Scientist: The surface this minibinder covers on its target, a PadR N-terminal domain-containing transcription regulator, spans helices, strands and a proline-containing loop.

The target sequence is: MAVNVDNIKAQMRKGILEYCILSIISRGDSYASAIISELKAAEMIVVEGTLYPILTRQKNQGLLSYRWEESPQGPPRKYYTITDLGREYLAALDVAWQEFVTQIGMIRNGSVNR

The 92-residue starting binder is: GIKELAKELKEVVKEMYEKMPEFKDEIKPYLNEFLELFKKLVNGEASKLETFDLASDVYEELDLRFYPKLDDDGKEAIWKLFNVIKKLEDMQ

This is the structural model for those sequences.
Amino acid sequence: MAVNVDNIKAQMRKGILEYCILSIISRGDSYASAIISELKAAEMIVVEGTLYPILTRQKNQGLLSYRWEESPQGPPRKYYTITDLGREYLAALDVAWQEFVTQIGMIRNGSVNR
Amino acid sequence: GIKELAKELKEVVKEMYEKMPEFKDEIKPYLNEFLELFKKLVNGEASKLETFDLASDVYEELDLRFYPKLDDDGKEAIWKLFNVIKKLEDMQ
């Protein structure tokens, strides 16, 4: 095979991880480790260290906030929650992603206007 | 200040080794990460916010993995580590 698809697949995942992470948190407040587990179950994460910079960036952008949540089995844990700005951003990403997928489908199927 | 907090972290790290001897090799990577993060903070190579974000995530993994396995002395050491992380947050 002349082209290494593993690099291309990694680039594609990187481009959508931010969207996926924000989507996970929008469905319910969560810990970093729980987010990692969900991404692993969906086979979306290859390197675990990729998550922490994204969470930090999204928090600094005001898309996420956090609180310390009491734990029955130990000290409090940092718990991420999506902000109103984060929900607005996610809604825009939902629209943009659906349009992108549709456009790619049109190209693949030859449905684009002549 | 920052230098005093970094000294407190070093004391907590030392205590964690003393209180968690059966996990010494397993906790070493986590404790080294904390020492490196706070060293960068003291040296001005990282901000307080950046240090807090990274340290709190490393703390969560350490807590989740080891806290349930520890005796009372080890659990107390984890609480002291949390208090250092919280103090850093309060300095923001």

Colleague: The binder meets that surface with helices 3 and 4. All the structures and binding effects we discuss are computed, not measured.

Scientist: Each step modifies the current lead, the best design so far. What happens with S56Q? Binder Ser56, in helix 3, rests against target Lys78 and hydrogen-bonds to it.

Colleague: Computed binding goes down. The variant has no reliable placement on the target, but glutamine may be too long for this spot.

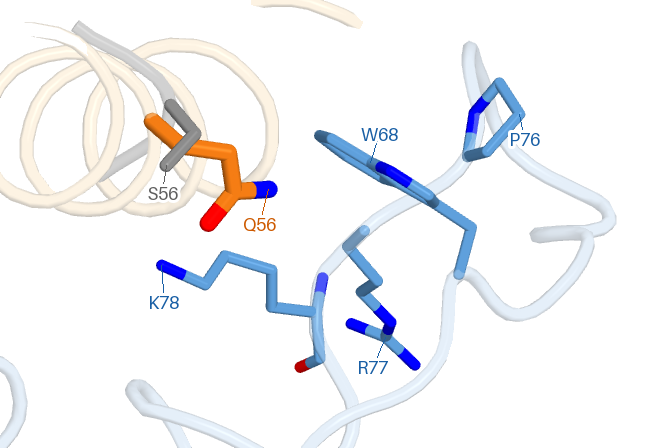
S56Q near target Trp68 and Lys78, with the old side chain gray, the new one orange and target residues blue. These views use one predicted model apiece and draw its polar contacts as dashes; the text follows the consensus of the predictions, so the two can differ.

Scientist: And F52T? Binder Phe52, in helix 3, lies against target Tyr66, Trp68 and Lys78.

Colleague: It is predicted to be tolerated, scoring about the same, so the current lead stays. Threonine makes no lasting contact, but binder Ser56 and Tyr59 now touch target Trp68, which may compensate for the missing ring.

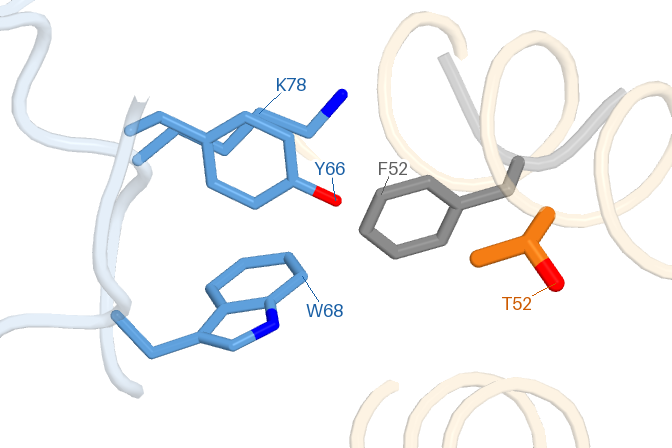
F52T beside target Tyr66, Trp68 and Lys78.

Scientist: In helix 4, binder Phe82 contacts target Trp68, Pro75 and Pro76. How does F82R fare?

Colleague: It scores below the current lead. Its contacts are uncertain, though a charged side chain probably suits those largely nonpolar rings less well than phenylalanine.

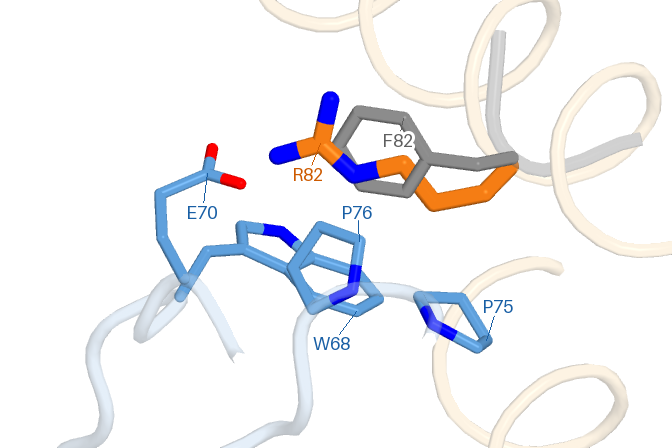
F82R with target Trp68, Glu70, Pro75 and Pro76.

Scientist: What about Y59R? Binder Tyr59, in helix 3, hydrogen-bonds to the backbone of target Pro76.

Colleague: That is predicted to be severely damaging, and no dependable complex emerges. Arginine can donate hydrogen bonds too, but it lacks the rigid ring that presumably holds tyrosine's hydroxyl in place.

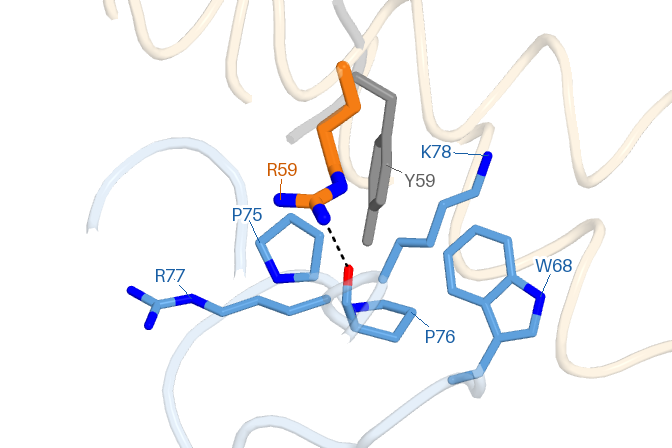
Y59R among target Trp68, Pro75, Pro76, Arg77 and Lys78.

Scientist: Suppose S56D comes with F82G, changing the serine bonded to target Lys78 and the ring against target Trp68, Pro75 and Pro76.

Colleague: The variant is less likely to bind, by the model, and its placement is unclear. Glycine removes the ring and may loosen the helix, but either substitution could be responsible.

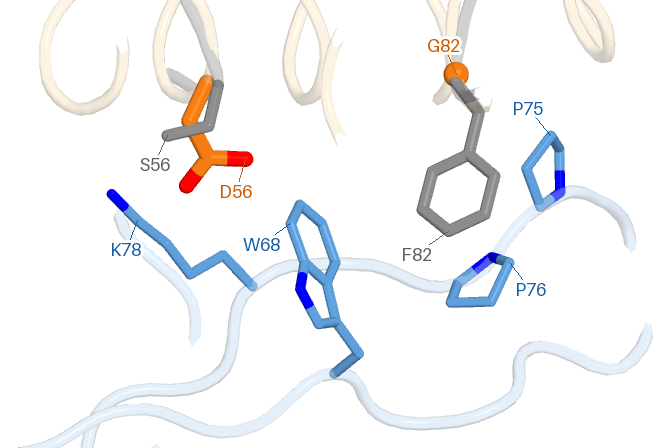
S56D and F82G laid onto the earlier design's pose, with target Trp68, Pro75, Pro76 and Lys78.

Scientist: How about Y59E, again replacing the tyrosine bonded to target Pro76?

Colleague: Computed binding goes down, with no trustworthy arrangement to inspect. Charged glutamate cannot donate a hydrogen bond to a backbone carbonyl. Since both charges fare poorly here, the position probably prefers a neutral aromatic donor.

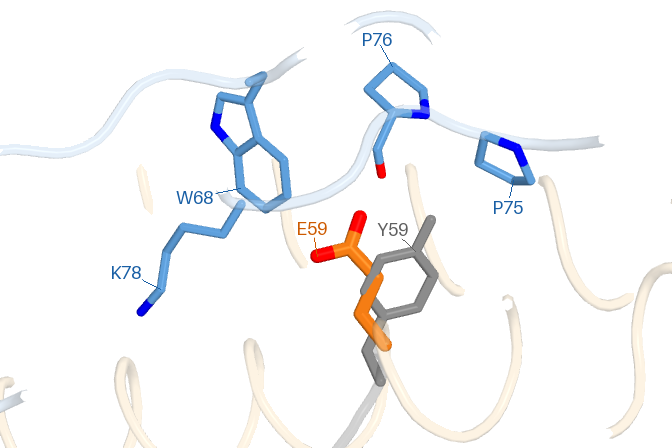
Y59E laid onto the earlier design's pose, with target Trp68, Pro75, Pro76 and Lys78.

Scientist: Take I78L with E89D, in helix 4. Binder Ile78 touches target Pro75, while binder Glu89 lies against target Tyr66 and Trp68 and hydrogen-bonds to both.

Colleague: The pair is computed to be unfavorable. The shorter aspartate might fall short of those partners, but the geometry is unresolved and leucine's effect cannot be separated out.

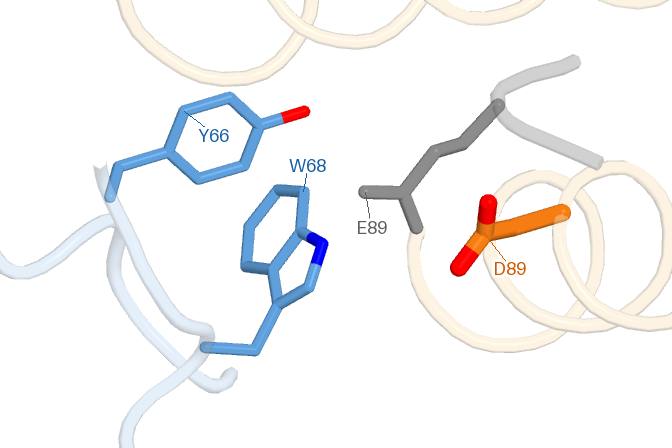
E89D beside target Tyr66 and Trp68.

Scientist: What of E60L with D63Y, in helix 3? Binder Glu60 only grazes target Tyr31, Ala32 and Lys78, and binder Asp63 forms a salt bridge with target Arg77.

Colleague: Together they score below the current lead, without a convincing fit. Removing two acids near a positively charged patch is a plausible cause.

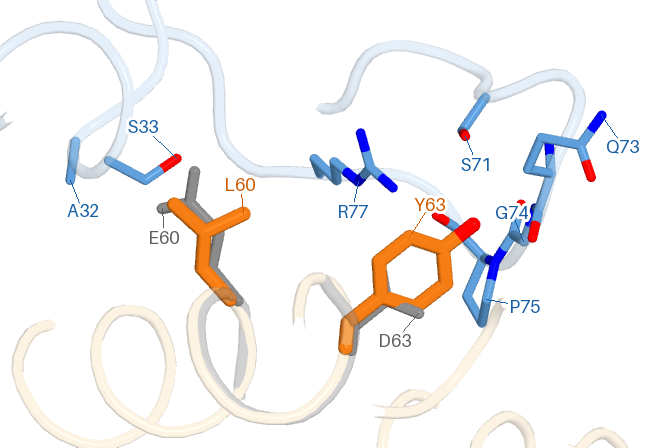
E60L and D63Y laid onto the earlier design's pose, with target Ala32, Ser33, Pro75 and Arg77.

Scientist: And E60D alone, shortening that loosely engaged glutamate?

Colleague: It is predicted to be advantageous and becomes the current lead. Binder Asp60 nestles against target Arg77 and Lys78, making a salt bridge to the arginine and a hydrogen bond to the lysine's backbone. The shorter chain seems to position the same charge better.

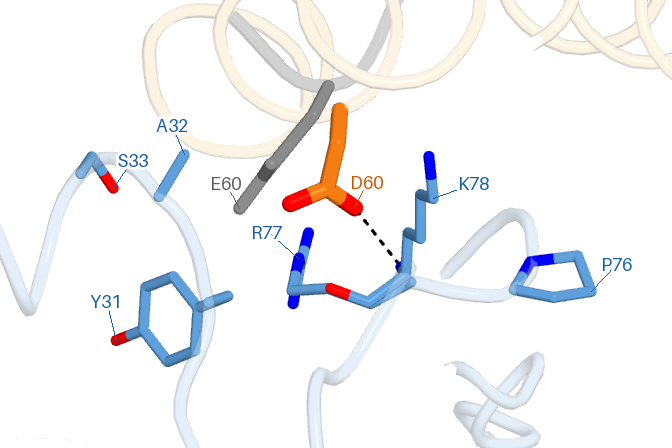
E60D near target Tyr31, Ala32, Arg77 and Lys78.

Scientist: D60K with D63T replaces that aspartate and binder Asp63, which here touches target Pro75. Both acids pair with target Arg77. What follows?

Colleague: Computed binding goes down sharply, and the model cannot settle on a complex. Neither new residue can form those salt bridges, and lysine may repel target Arg77 and Lys78, though each substitution's share is unknown.

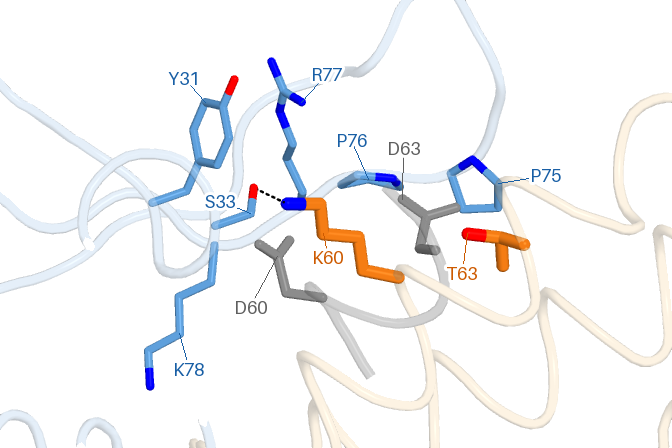
D60K and D63T with target Pro75, Arg77 and Lys78.

Scientist: What does D57N do? Binder Asp57, in helix 3, touches target Tyr52 and Tyr80, hydrogen-bonds to the latter, and forms a salt bridge with target Lys78.

Colleague: It scores above the current lead and is carried forward. Asparagine stays against target Tyr52 and hydrogen-bonds to target Thr56 and Lys78, while binder Asp53 gains a hydrogen bond to target Asn60. An amide both donates and accepts, which may suit this polar cluster better than a charge.

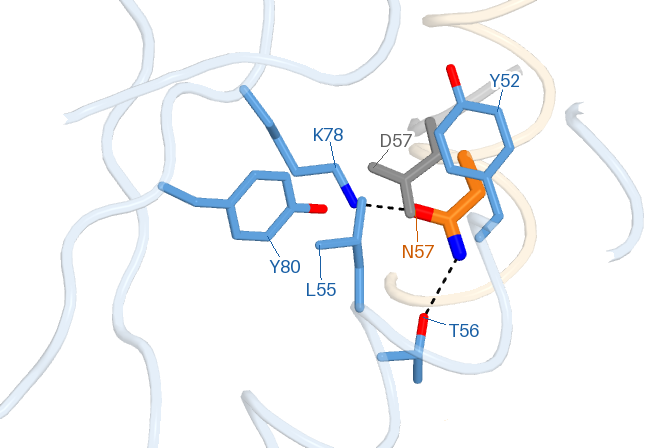
D57N among target Tyr52, Thr56, Lys78 and Tyr80.

Scientist: Consider F52I with I85V. Binder Phe52 now rests on target Tyr66 and Trp68, and binder Ile85, in helix 4, meets that same tryptophan.

Colleague: This variant is more likely to bind, by the model, so both substitutions are kept. The smaller side chains only brush the target. Elsewhere, binder Leu64 reaches target Tyr31, and binder Asp63 trades its salt bridge for contact with target Pro75. These changes don't clearly explain the gain.

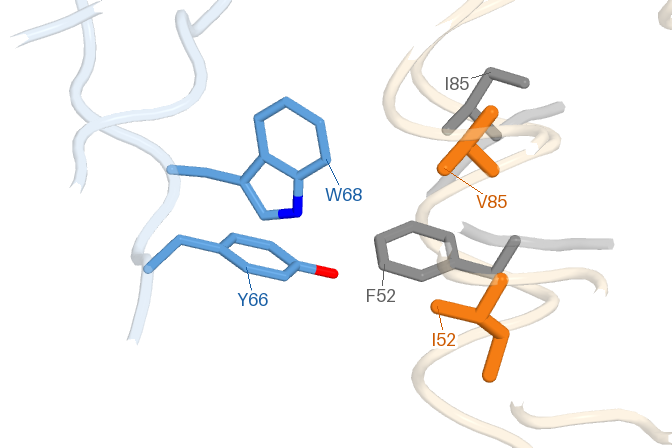
F52I and I85V beside target Tyr66 and Trp68.

Scientist: Binder Trp79, in helix 4, covers target Gly74, Pro75 and Pro76. What is the prediction for W79K?

Colleague: It is computed to be unfavorable. Lysine reaches only target Pro75, suggesting that the loop is better covered by a broad, flat ring.

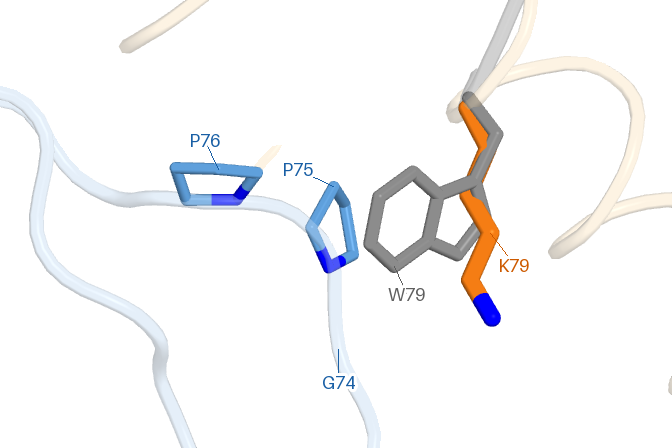
W79K against target Gly74, Pro75 and Pro76.

Scientist: And D60Y? Binder Asp60 now lies against target Tyr52 and Lys78, hydrogen-bonding to the tyrosine and to the lysine's backbone.

Colleague: It scores far below the current lead, with no credible binding geometry. A bulky ring probably cannot fit where the short acid makes its bonds.

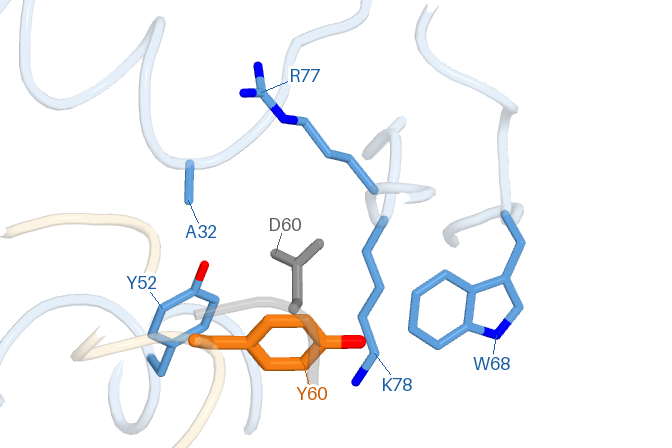
D60Y near target Tyr52, Arg77 and Lys78.

Scientist: How does N57F compare? Binder Asn57 touches target Tyr52 and bonds to target Thr56 and Lys78.

Colleague: It is predicted to be highly damaging. Phenylalanine still meets target Tyr52 but cannot make the amide's hydrogen bonds, and binder Asp53, Ser56 and Asp60 lose hydrogen bonds too. The ring appears to disturb the surrounding polar network.

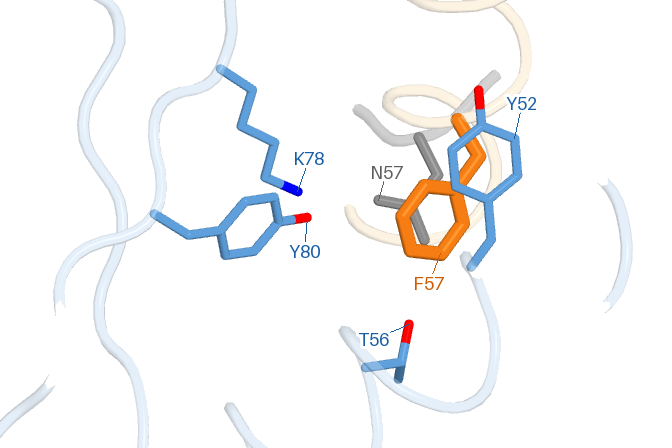
N57F with target Tyr52, Thr56, Lys78 and Tyr80.

Scientist: Binder Ile78 now only skims target Pro75. What happens with I78Y?

Colleague: The design is much less likely to bind, by the model, and cannot be placed reliably. So faint a contact doesn't explain that; perhaps tyrosine crowds the interface or the binder's own helices.

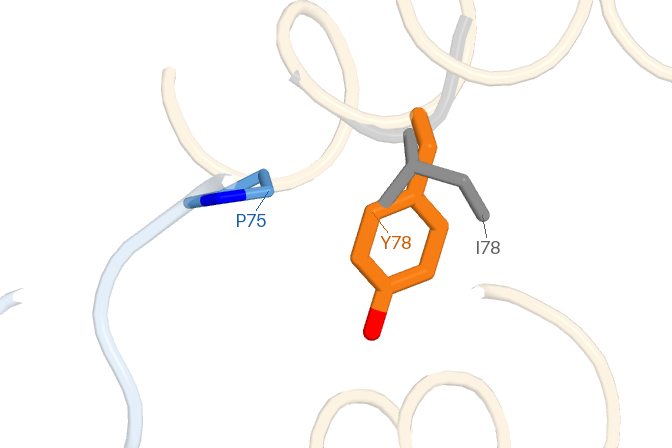
I78Y beside target Pro75.

Scientist: What about E61I? Binder Glu61, in helix 3, touches target Tyr52 and hydrogen-bonds to it through the binder's backbone.

Colleague: Computed binding goes up, making this the current lead. Isoleucine sits against target Glu48 and Tyr52, binder Arg65 gains a salt bridge to that glutamate, and binder Tyr59 reaches target Pro75. Replacing an acid near target Glu48 may relieve repulsion while adding nonpolar contact.

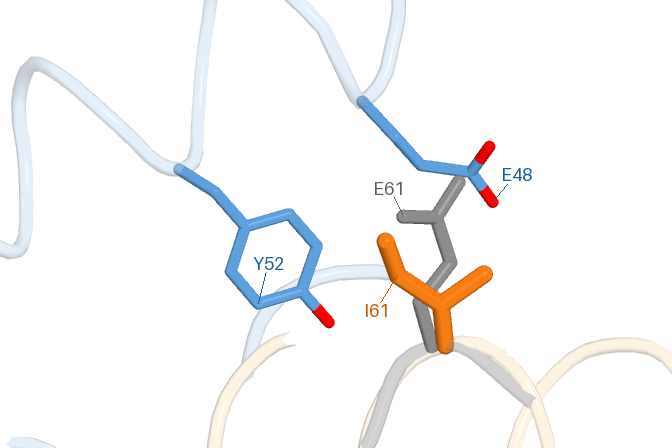
E61I with target Glu48 and Tyr52.

Scientist: Take Y30I with D53R. Binder Tyr30, in helix 2, hardly reaches target Glu48. Binder Asp53, in helix 3, touches target Thr56, forms a salt bridge with target Lys59 and hydrogen-bonds to target Asn60.

Colleague: The pair is computed to be strongly unfavorable. The binder shifts, its Ile30 has no stable target contact, and its Arg53 merely grazes target Asn60. Reversing the charge beside target Lys59 is a likely cause, although this step doesn't isolate it.

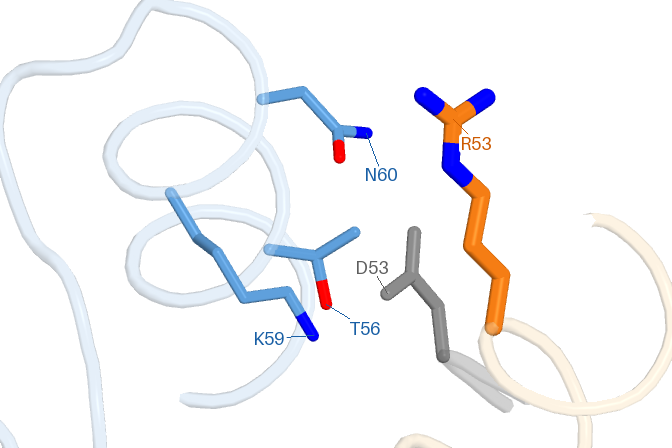
D53R near target Thr56, Lys59 and Asn60.

Scientist: And N57D, restoring aspartate where asparagine meets target Tyr52, Thr56 and Lys78?

Colleague: Computed binding goes down steeply. Aspartate bonds to target Thr56 and forms salt bridges with target Lys59 and Lys78, yet binder Asp53 and Asp60 lose their hydrogen bonds to target Asn60 and Tyr52, respectively. An extra acid between those two may unsettle the network, outweighing the salt bridges.

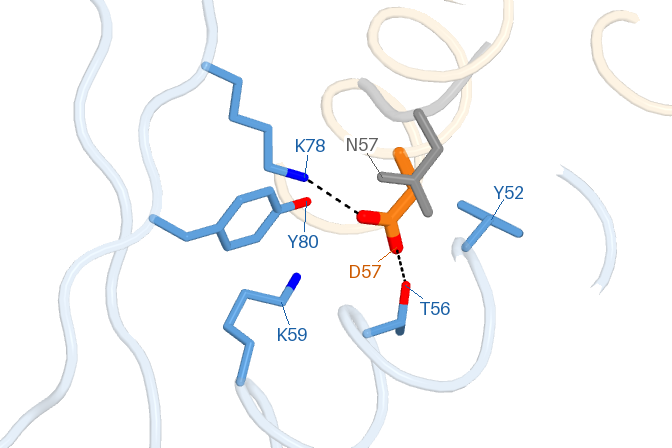
N57D among target Tyr52, Thr56, Lys59 and Lys78.

Scientist: Which design comes out best overall?

Colleague: The one carrying F52I, D57N, E60D, E61I and I85V. Its predicted binding is far better than the starting design's, and its interface is modelled with confidence.

Its sequence is: GIKELAKELKEVVKEMYEKMPEFKDEIKPYLNEFLELFKKLVNGEASKLETIDLASNVYDILDLRFYPKLDDDGKEAIWKLFNVVKKLEDMQ

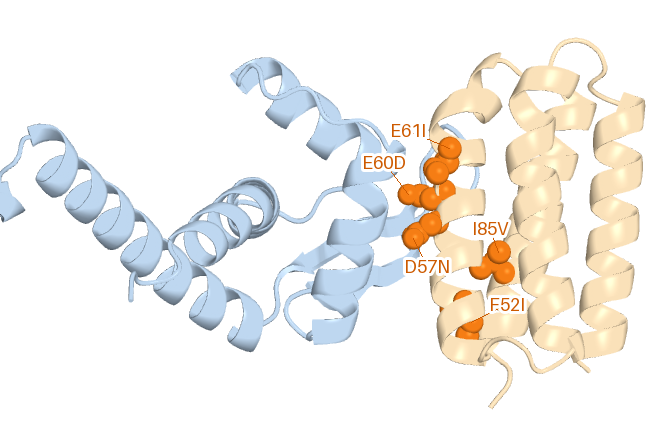
The whole final complex, with the target pale blue, the binder pale orange and side chains that differ from the start as orange spheres.

Scientist: So what does this target want from a binder?

Colleague: The predictions favor compact polar side chains along helix 3. Binder Asp53 pairs with target Lys59, binder Ser56 and a neutral Asn57 bond to target Lys78, and a short acid at binder position 60 reaches that lysine's backbone and target Tyr52. Beside target Glu48, they favor a nonpolar binder Ile61, with binder Arg65 supplying the opposite charge.

Over target Trp68 and the loop from Gly74 to Pro76, they favor the aromatic rings of binder Tyr59, Trp79 and Phe82, while binder Glu89 bonds to target Tyr66 and Trp68. Binder positions 52 and 85 can take smaller side chains.

They argue against replacing those three rings with charged residues, adding bulk at binder positions 56, 57, 60 or 78, or putting an acid at 57. Positive charges at binder positions 53 and 60 also look unfavorable, though that evidence comes only from paired substitutions.